# Mutating a minibinder against a bacterial metallopeptidase family protein

The starting design is a 90-residue minibinder that lays one strand alongside a strand of its target, a bacterial metallopeptidase family protein. Every structure and binding outcome here comes from prediction, not measurement.

Target sequence: MTLSKEAFEKLVAEGFERLPQWVREKIKNVALLVEDEPSKEVRKREGLRRNETLLGYYHGIPLSARGEHYGVGPTMPDTITLYQMPIEEAAFDNIGSYELPIFHDAVRSVVAETIWHEFAHHFGMDEGEVRRREQGRRDRVE

Starting design: MKVKFEKKADGLYEVKETDDEGNLKATLTVDEKKGLIILLRIKGTSILFYAKEDGTPVEALENVKMIAEANFKDPELAVAMIEKAMKELS

Modelled complex:
């Protein structure tokens, strides 16, 4: 990791703000957690090999599954965990540079894309709807 | 454990925890300037929570407390800081 936790957290907030307004409204009351890298438990659960990692991880019940057991007990907010080390590596892979402000902008973009992908799966969107929404998001981000 | 609350500016509040040596161990920020945003930062983990537009700081802090209780192995400090903020902002 090349960024301080404080610098990364600021870029997470800025990346979140790059998302389309309708996305931001949908994920209010969903928490963003920031961790250095996936835990051993997450790696086991997701079947990650040593050379594999995750940029983000959704914690909770997807909307497509909620009708079966959802709402039986107390409801708590869902979470999206963002992994700092993998995100910084992906940002560098995208632009090949650690020069500021270029690297910061790349990190914001990776954060925004990661949140968007986790959000889409949280809401149970089909593949076609995910692609249409991603194209609209890129038009705004670009 | 020494937990202190401070109003940093209009719509910006902070809770800090320091150890007996004066080292900063955790921070909680409640920011109302661009909507209601709560940031809890504790040793390697952060929670960033964007509250609903009609939410109150206390309601948002209650949500963050539930998240910390479910996600932290030892949530005692997080809960103390959140409850301090809830008391000061209620």

On binder strand 5, S46, L48 and Y50 pair through backbone hydrogen bonds with target V34, L32 and N29. Binder R41, on strand 4, forms a salt bridge with target E9, while binder helix 1 rests against target A31, L33, M76, P77 and T79.

Each trial mutates the template, meaning the best design so far, and is compared with it. Mutations carry forward only when the variant ranks higher.

## Trial 1: Y50L

Binder Y50 lies against target F16 and pairs with the backbone of target N29. What does Y50L do to the predicted strength of the complex?

Result: It weakens it. Leucine touches target F16 and L32, but the backbone bond is lost. An aromatic ring may seat this end of the strand better.

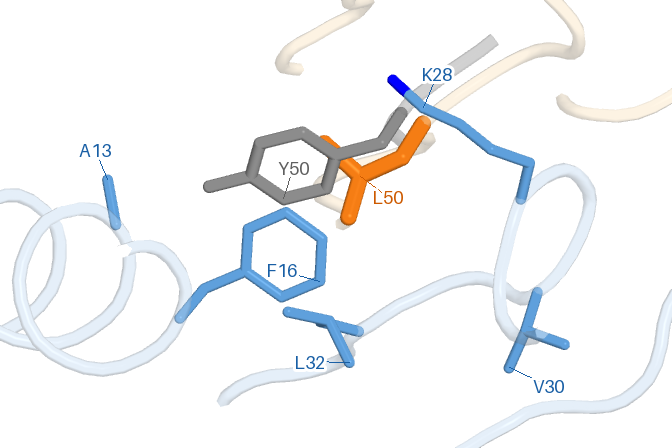
Y50L with target A13, F16, K28, V30 and L32, showing the old side chain in gray, the new in orange and the target in blue. Dashes in these pictures mark polar contacts in a single prediction; the text counts only contacts that most of the models share.

## Trial 2: A51Q and N71F

Binder loop residue A51 grazes target K28 and N29, and N71 on helix 1 touches target L33. Would A51Q with N71F strengthen the modelled grip?

Result: No, the predicted grip is far weaker. Q51 has no stable contact, and F71 leaves target L33 for H59, M76 and T79. The loop may lack room for glutamine, though neither mutation is tested alone.

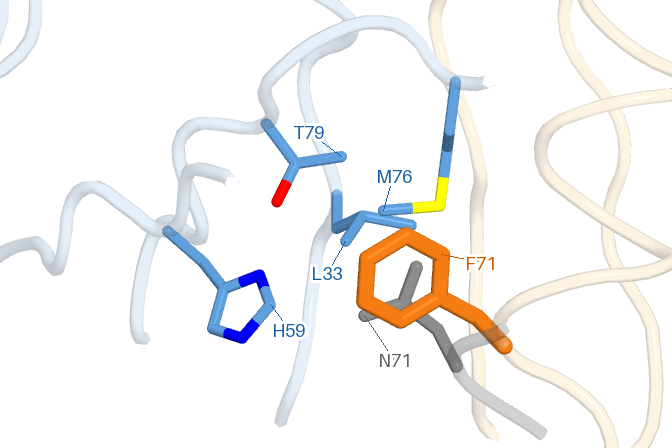
N71F with target L33, H59, M76 and T79.

## Trial 3: E17G and I67T

Binder E17 on strand 2 has no lasting target contact, while I67 on helix 1 meets target A31, P77 and T79. If E17G and I67T are introduced, what happens to predicted binding?

Result: Predicted binding increases, and both mutations join the template. G17 stays out of contact, T67 keeps only target A31, and binder K52 gains a backbone hydrogen bond to target N29. A smaller residue at 67 might let the neighboring loop settle, but the credit cannot be divided.

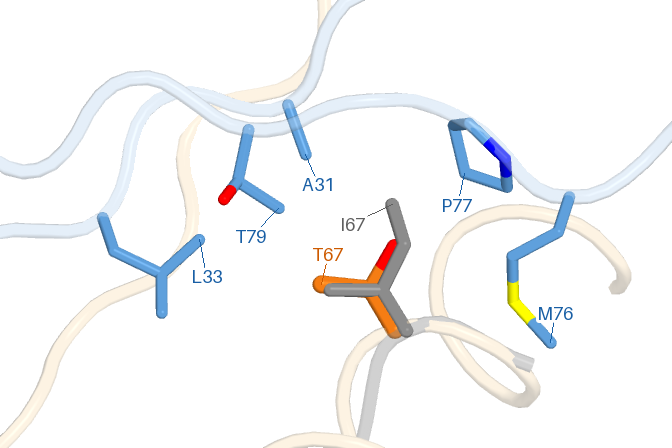
I67T with target A31, L33, M76, P77 and T79.

## Trial 4: N63V and N71S

On binder helix 1, N63 touches target P77 and N71 touches target L33. In what direction, if any, would N63V with N71S move computed binding?

Result: Downward, in the prediction. V63 retains target P77, but S71 hardly reaches target L33, and binder K52 loses its backbone bond to target N29. Either loss could contribute.

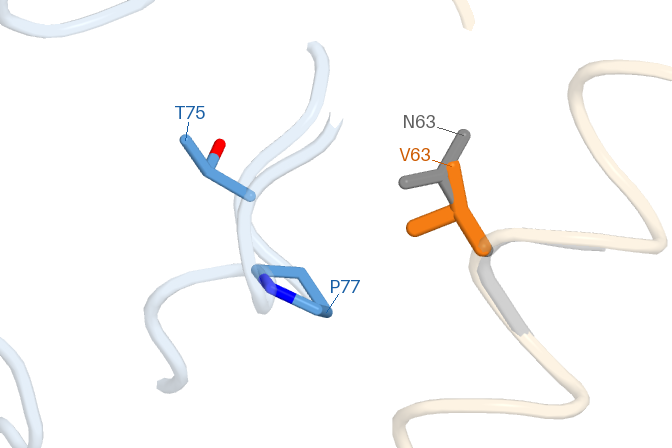
N63V with target T75 and P77.

## Trial 5: G55K

Binder G55 sits in a loop with no consistent target contact. What does G55K do to the predicted strength of the complex?

Result: It strengthens the modelled complex, so G55K is kept. Lysine reaches target N29, and binder Y50 gains contact with target L32. No salt bridge appears, suggesting that reach or a change in loop shape matters more than charge.

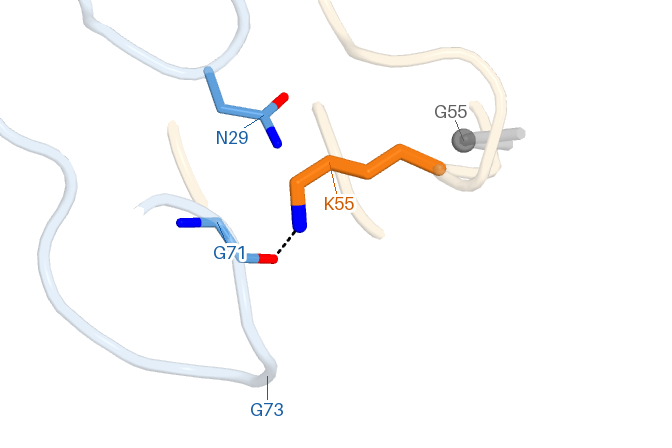
G55K with target N29, G71 and G73.

## Trial 6: G44V and F49I

Binder loop residue G44 skims target K5, V34, E35 and D36, while F49 on strand 5 covers target N29, V30 and A31. Would G44V with F49I tighten the modelled grip?

Result: No, the predicted grip weakens greatly. V44 only grazes the target, and I49 keeps just target A31. Binder Y50 and K52 lose their backbone bonds to target N29, and Y50 leaves target L32. Both new side chains branch close to the backbone, and either might disturb the strand pairing.

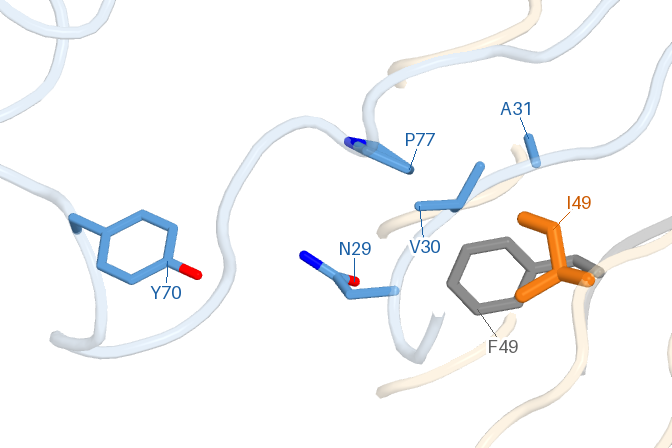
F49I with target N29, V30, A31, Y70 and P77.

## Trial 7: L40H and N63M

Binder L40 on strand 4 makes no stable target contact, and N63 touches target P77. Suppose L40H and N63M go in together. What happens to predicted binding?

Result: Predicted binding increases, and the template takes both. H40 meets target E6 and hydrogen-bonds to target E9, while M63 spans target N29 and P77. Binder R41 gives up its salt bridge to target E9, and S46 its packing there. In exchange, binder R41 and G44 gain backbone bonds to target K5, and binder K34 forms a salt bridge with target E17. Histidine plausibly suits the acidic helix, though methionine may also contribute.

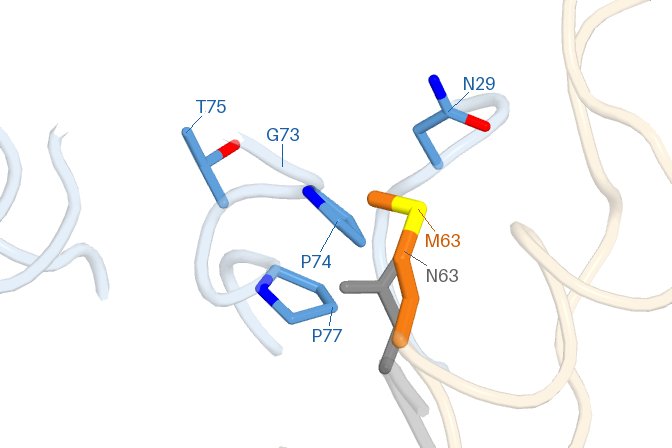
N63M with target N29, G73, P74, T75 and P77.

## Trial 8: K52E and M66E

Binder loop residue K52 contacts target K28 and N29, and M66 on helix 1 lies along target P74, T75 and M76. Which way, if any, would K52E with M66E move computed binding?

Result: Neither way; the prediction holds about level. E52 keeps both neighbors and hydrogen-bonds to target N29. E66 only brushes the target loop, and binder F49 leaves target P77, so close packing there seems dispensable.

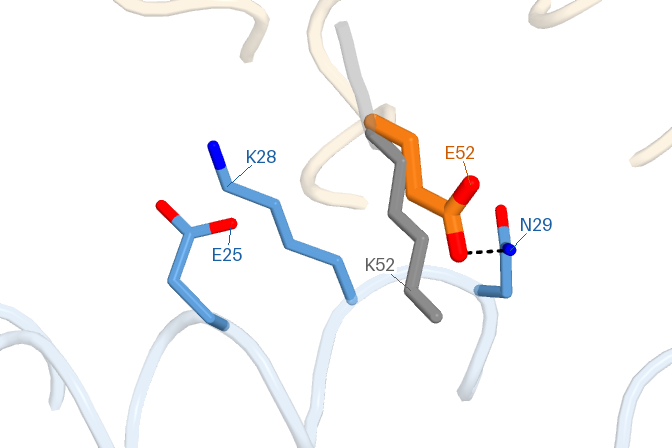
K52E with target E25, K28 and N29.

## Trial 9: Y50F and N71H

Binder Y50, still against target F16, now hydrogen-bonds to target E17 and the backbone of target A13. Binder N71 touches target L33. What do Y50F and N71H do to the predicted strength of the complex?

Result: Nothing notable. F50 loses the hydroxyl's bonds but rests on target A13 and F16 and stays paired with target N29. H71 adds target T79, while binder K34 loses its salt bridge and M63 leaves target N29. The ring at 50 appears to matter more than the hydroxyl.

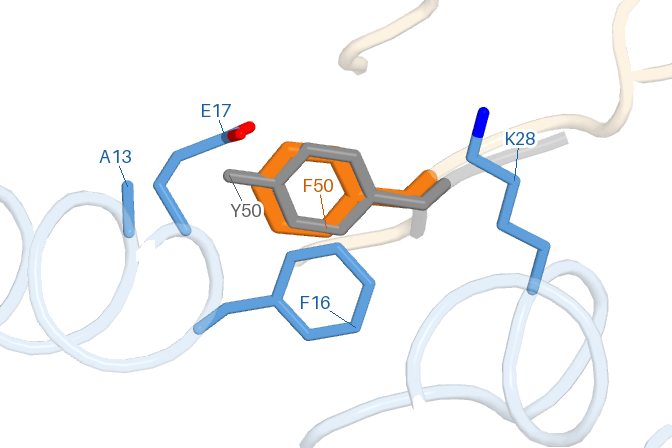
Y50F with target A13, F16, E17 and K28.

## Trial 10: Y50F and E53K

Binder Y50 contacts target A13, F16, E17 and N29. Binder loop residue E53 forms a salt bridge with target K28 but lies near the like charge of target E25. Would Y50F with E53K strengthen the modelled grip?

Result: No, predicted binding stays roughly where it was. F50 sits as in the previous trial, and K53 has no lasting contact. Binder K34, L48 and F49 each lose a contact. Relief of the repulsion at 53 may offset the lost attraction.

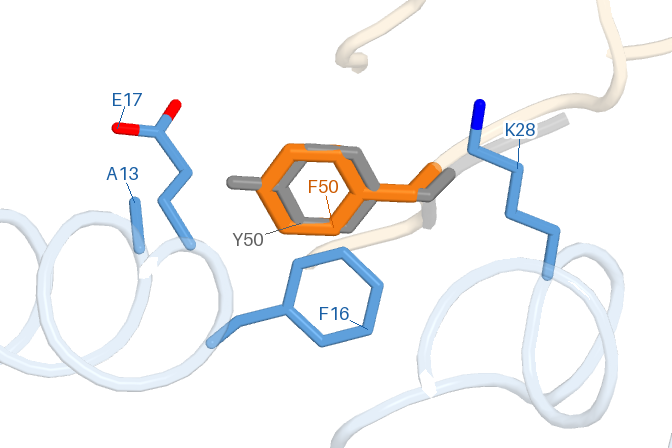
Y50F beside target A13, F16, E17 and K28.

## Trial 11: K55S and M66W

Binder K55 now only grazes target N29, while M66 lies along target P74, T75 and M76. With K55S and M66W introduced, what happens to predicted binding?

Result: It stays about the same. Tryptophan covers the same target residues, and S55 makes no stable contact. Binder K52 loses its packing on target K28 and its backbone bond to target N29, which binder M63 also leaves. The extra bulk apparently finds little new to hold.

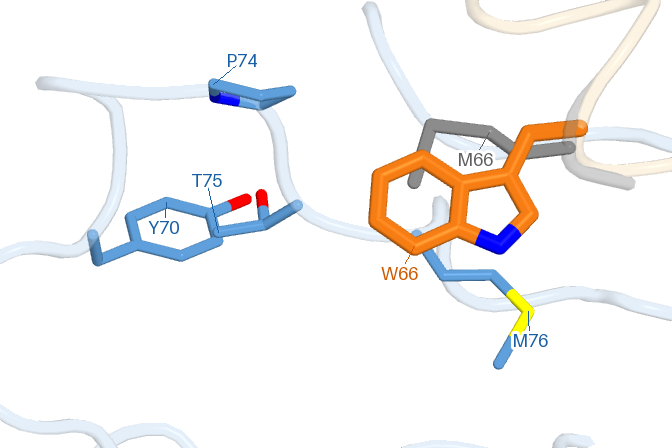
M66W with target Y70, P74, T75 and M76.

## Trial 12: Y50E and N71Y

Binder Y50 sits among target A13, F16 and E17, and N71 touches target L33. In what direction, if any, would Y50E with N71Y move computed binding?

Result: Downward, in the prediction. E50 keeps target F16 and the backbone pairing, and forms salt bridges with target R24 and K28, but tyrosine's side-chain hydrogen bonds are gone. Y71 adds target T79, and binder L48 loses its packing on target L32. A carboxylate is costly to strip of water and is probably a poor substitute for a ring on this nonpolar patch.

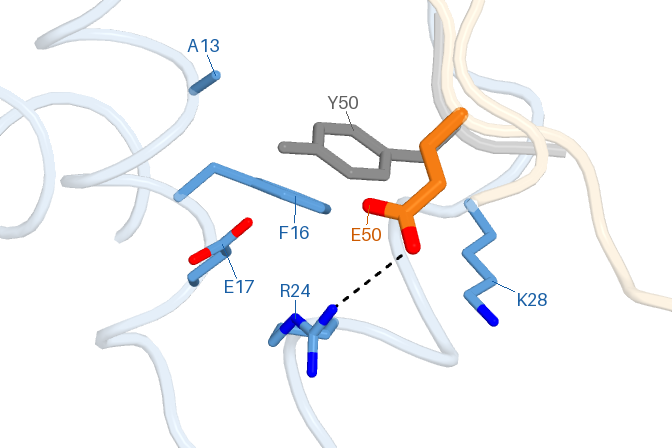
Y50E with target A13, F16, E17, R24 and K28.

## Trial 13: S46G and M66Q

Binder S46 hydrogen-bonds to target E9 and pairs with target V34, while M66 covers target P74 to M76. What do S46G and M66Q do to the predicted strength of the complex?

Result: Very little. G46 loses the bond to target E9 but keeps the backbone pairing, and Q66 merely skims the target loop. The backbone seems to be what counts at 46.

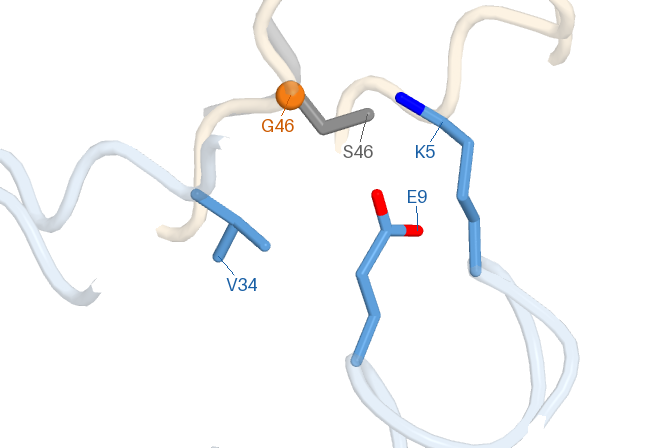
S46G with target K5, E9 and V34.

## Trial 14: T45A and E62M

Binder loop residue T45 touches target L33 and hydrogen-bonds to target E35, and E62 on helix 1 meets target P74. Would T45A with E62M tighten the modelled grip?

Result: No, predicted binding is about unchanged. A45 touches only target E35, without the hydrogen bond, M62 stays on target P74, and binder S46 regains packing against target E9. Neither original side chain looks essential.

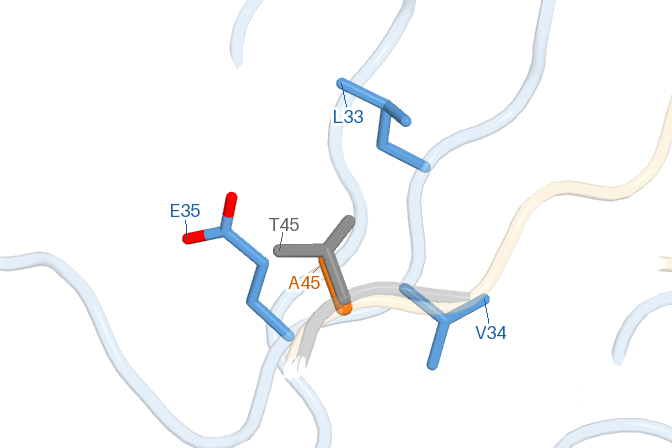
T45A with target L33, V34 and E35.

## Trial 15: S46I and K52S

Binder S46 bonds to target E9 and V34, and K52 contacts target K28 and N29. If S46I and K52S are introduced, what happens to predicted binding?

Result: It stays roughly put. I46 nestles against target K5, E9 and V34, S52 adds a hydrogen bond to target N29, and both keep their backbone bonds. Binder I38 reaches target E9, and Y50 replaces L48 in packing against target L32. The preserved backbone bonds may explain the tolerance.

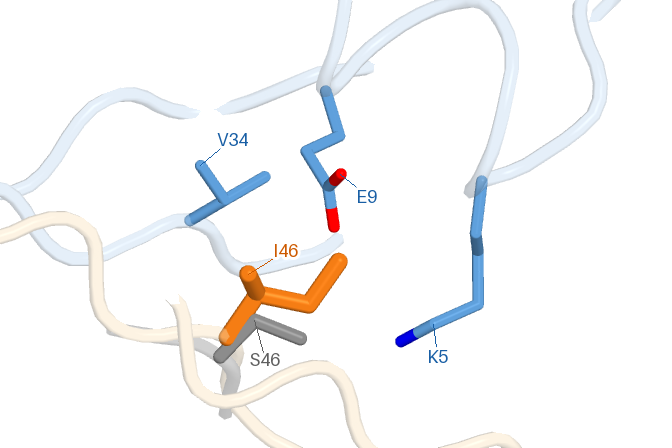
S46I with target K5, E9 and V34.

## Trial 16: H40F

Binder H40 lies against target E6 and E9, hydrogen-bonding to the latter. Which way, if any, would H40F move computed binding?

Result: Predicted binding moves downward. F40 has no stable target contact. Binder R41 touches target E6 and regains its salt bridge to target E9, but the backbone bonds to target K5 and binder K34's salt bridge disappear. This lone mutation suggests that the acidic site needs histidine's polarity, not simply a ring.

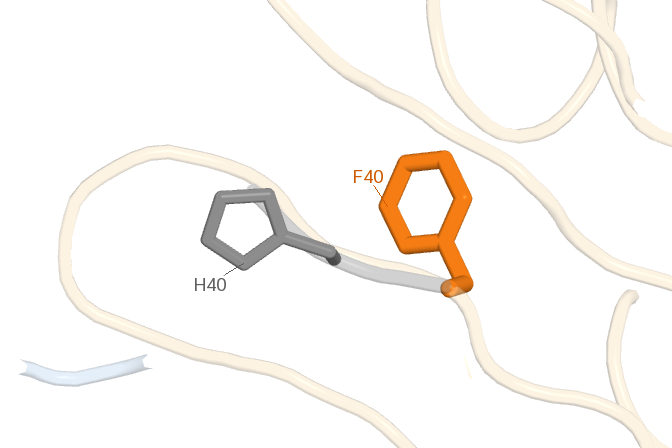
H40F with the old binder laid onto the new pose and no target residue near enough to draw.

## Trial 17: R41I

Binder R41 holds target K5 through a backbone hydrogen bond. What does R41I do to the predicted strength of the complex?

Result: Nothing notable. I41 makes the same bond, which presumably has no need of the arginine side chain.

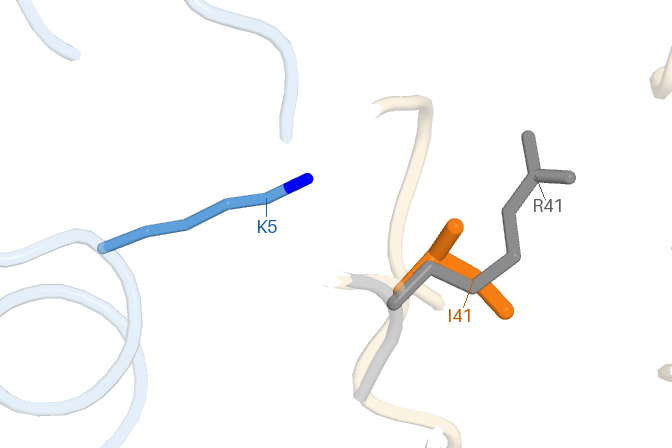
R41I with target K5.

## Trial 18: N71Y

Binder N71 touches target L33. Would N71Y alone strengthen the modelled grip?

Result: No, predicted binding stays about level. Y71 lies against target L33, M76 and T79 and hydrogen-bonds to target H59 and T79. The contacts do not explain the lack of gain. The outcome does point to Y50E as the likely cause of the drop in trial 12.

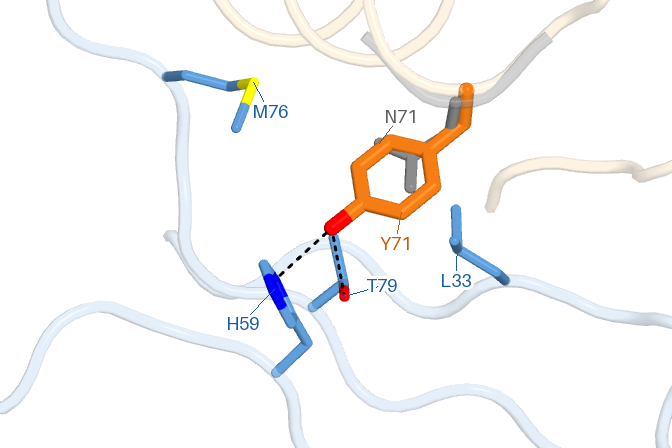
N71Y with target L33, H59, M76 and T79.

## Trial 19: R41K and F49M

Binder R41 makes its backbone bond to target K5, and F49 covers target N29, V30, A31 and P77. With R41K and F49M in place, what happens to predicted binding?

Result: It remains much the same. K41 keeps the bond, and M49 keeps all but target V30, although binder L48 loses packing on target A13 and L32. Long, flexible methionine may mimic phenylalanine's reach better than isoleucine does.

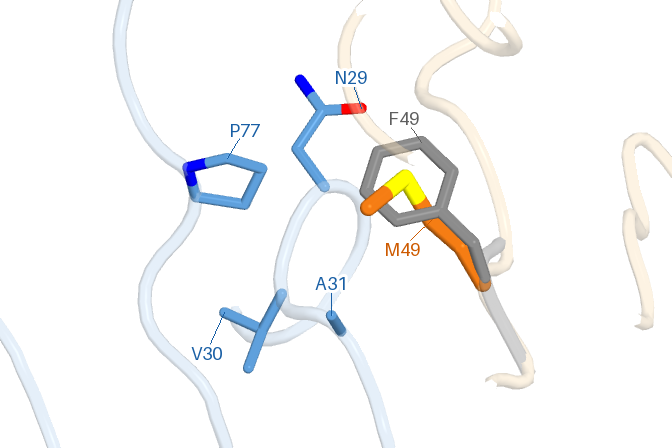
F49M with target N29, V30, A31 and P77.

## The final template

The best design is the variant from trial 7, which carries E17G, L40H, G55K, N63M and I67T. It ranks far above the start in predicted binding, and its interface is modelled with confidence.

Final design: MKVKFEKKADGLYEVKGTDDEGNLKATLTVDEKKGLIILHRIKGTSILFYAKEDKTPVEALEMVKMTAEANFKDPELAVAMIEKAMKELS

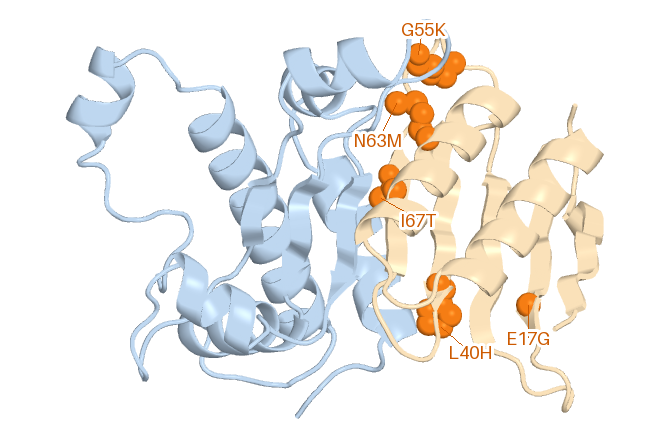
The final complex, with the target in pale blue, the binder in pale orange and side chains that differ from the start as orange spheres.

## What this target wants from a binder

The predictions favor a strand whose backbone pairs with target V34, L32 and N29 through binder positions 46, 48 and 50. They favor an aromatic ring at 50 against target F16, with the hydroxyl optional, and a long nonpolar side chain at 49, either phenylalanine or methionine. Binder L48 covers target V12, A13 and L32, though no alternative is tested. Facing target E6 and E9, position 40 does best with the hydrogen-bonding ring of histidine.

Lysine at binder position 55 helps when introduced, although a later template tolerates serine there. Methionine at 63 and threonine at 67 belong to favorable pairs, so their individual value is uncertain. Binder positions 41, 45, 46, 52, 53, 62 and 66 accept the replacements tried, and extra contacts at 71 bring no predicted gain.

The predictions argue against leucine or glutamate at 50, phenylalanine at 40, and N63V with N71S. They argue most strongly against A51Q with N71F and G44V with F49I, pairs that each enlarge a small loop residue flanking the binder's paired strand.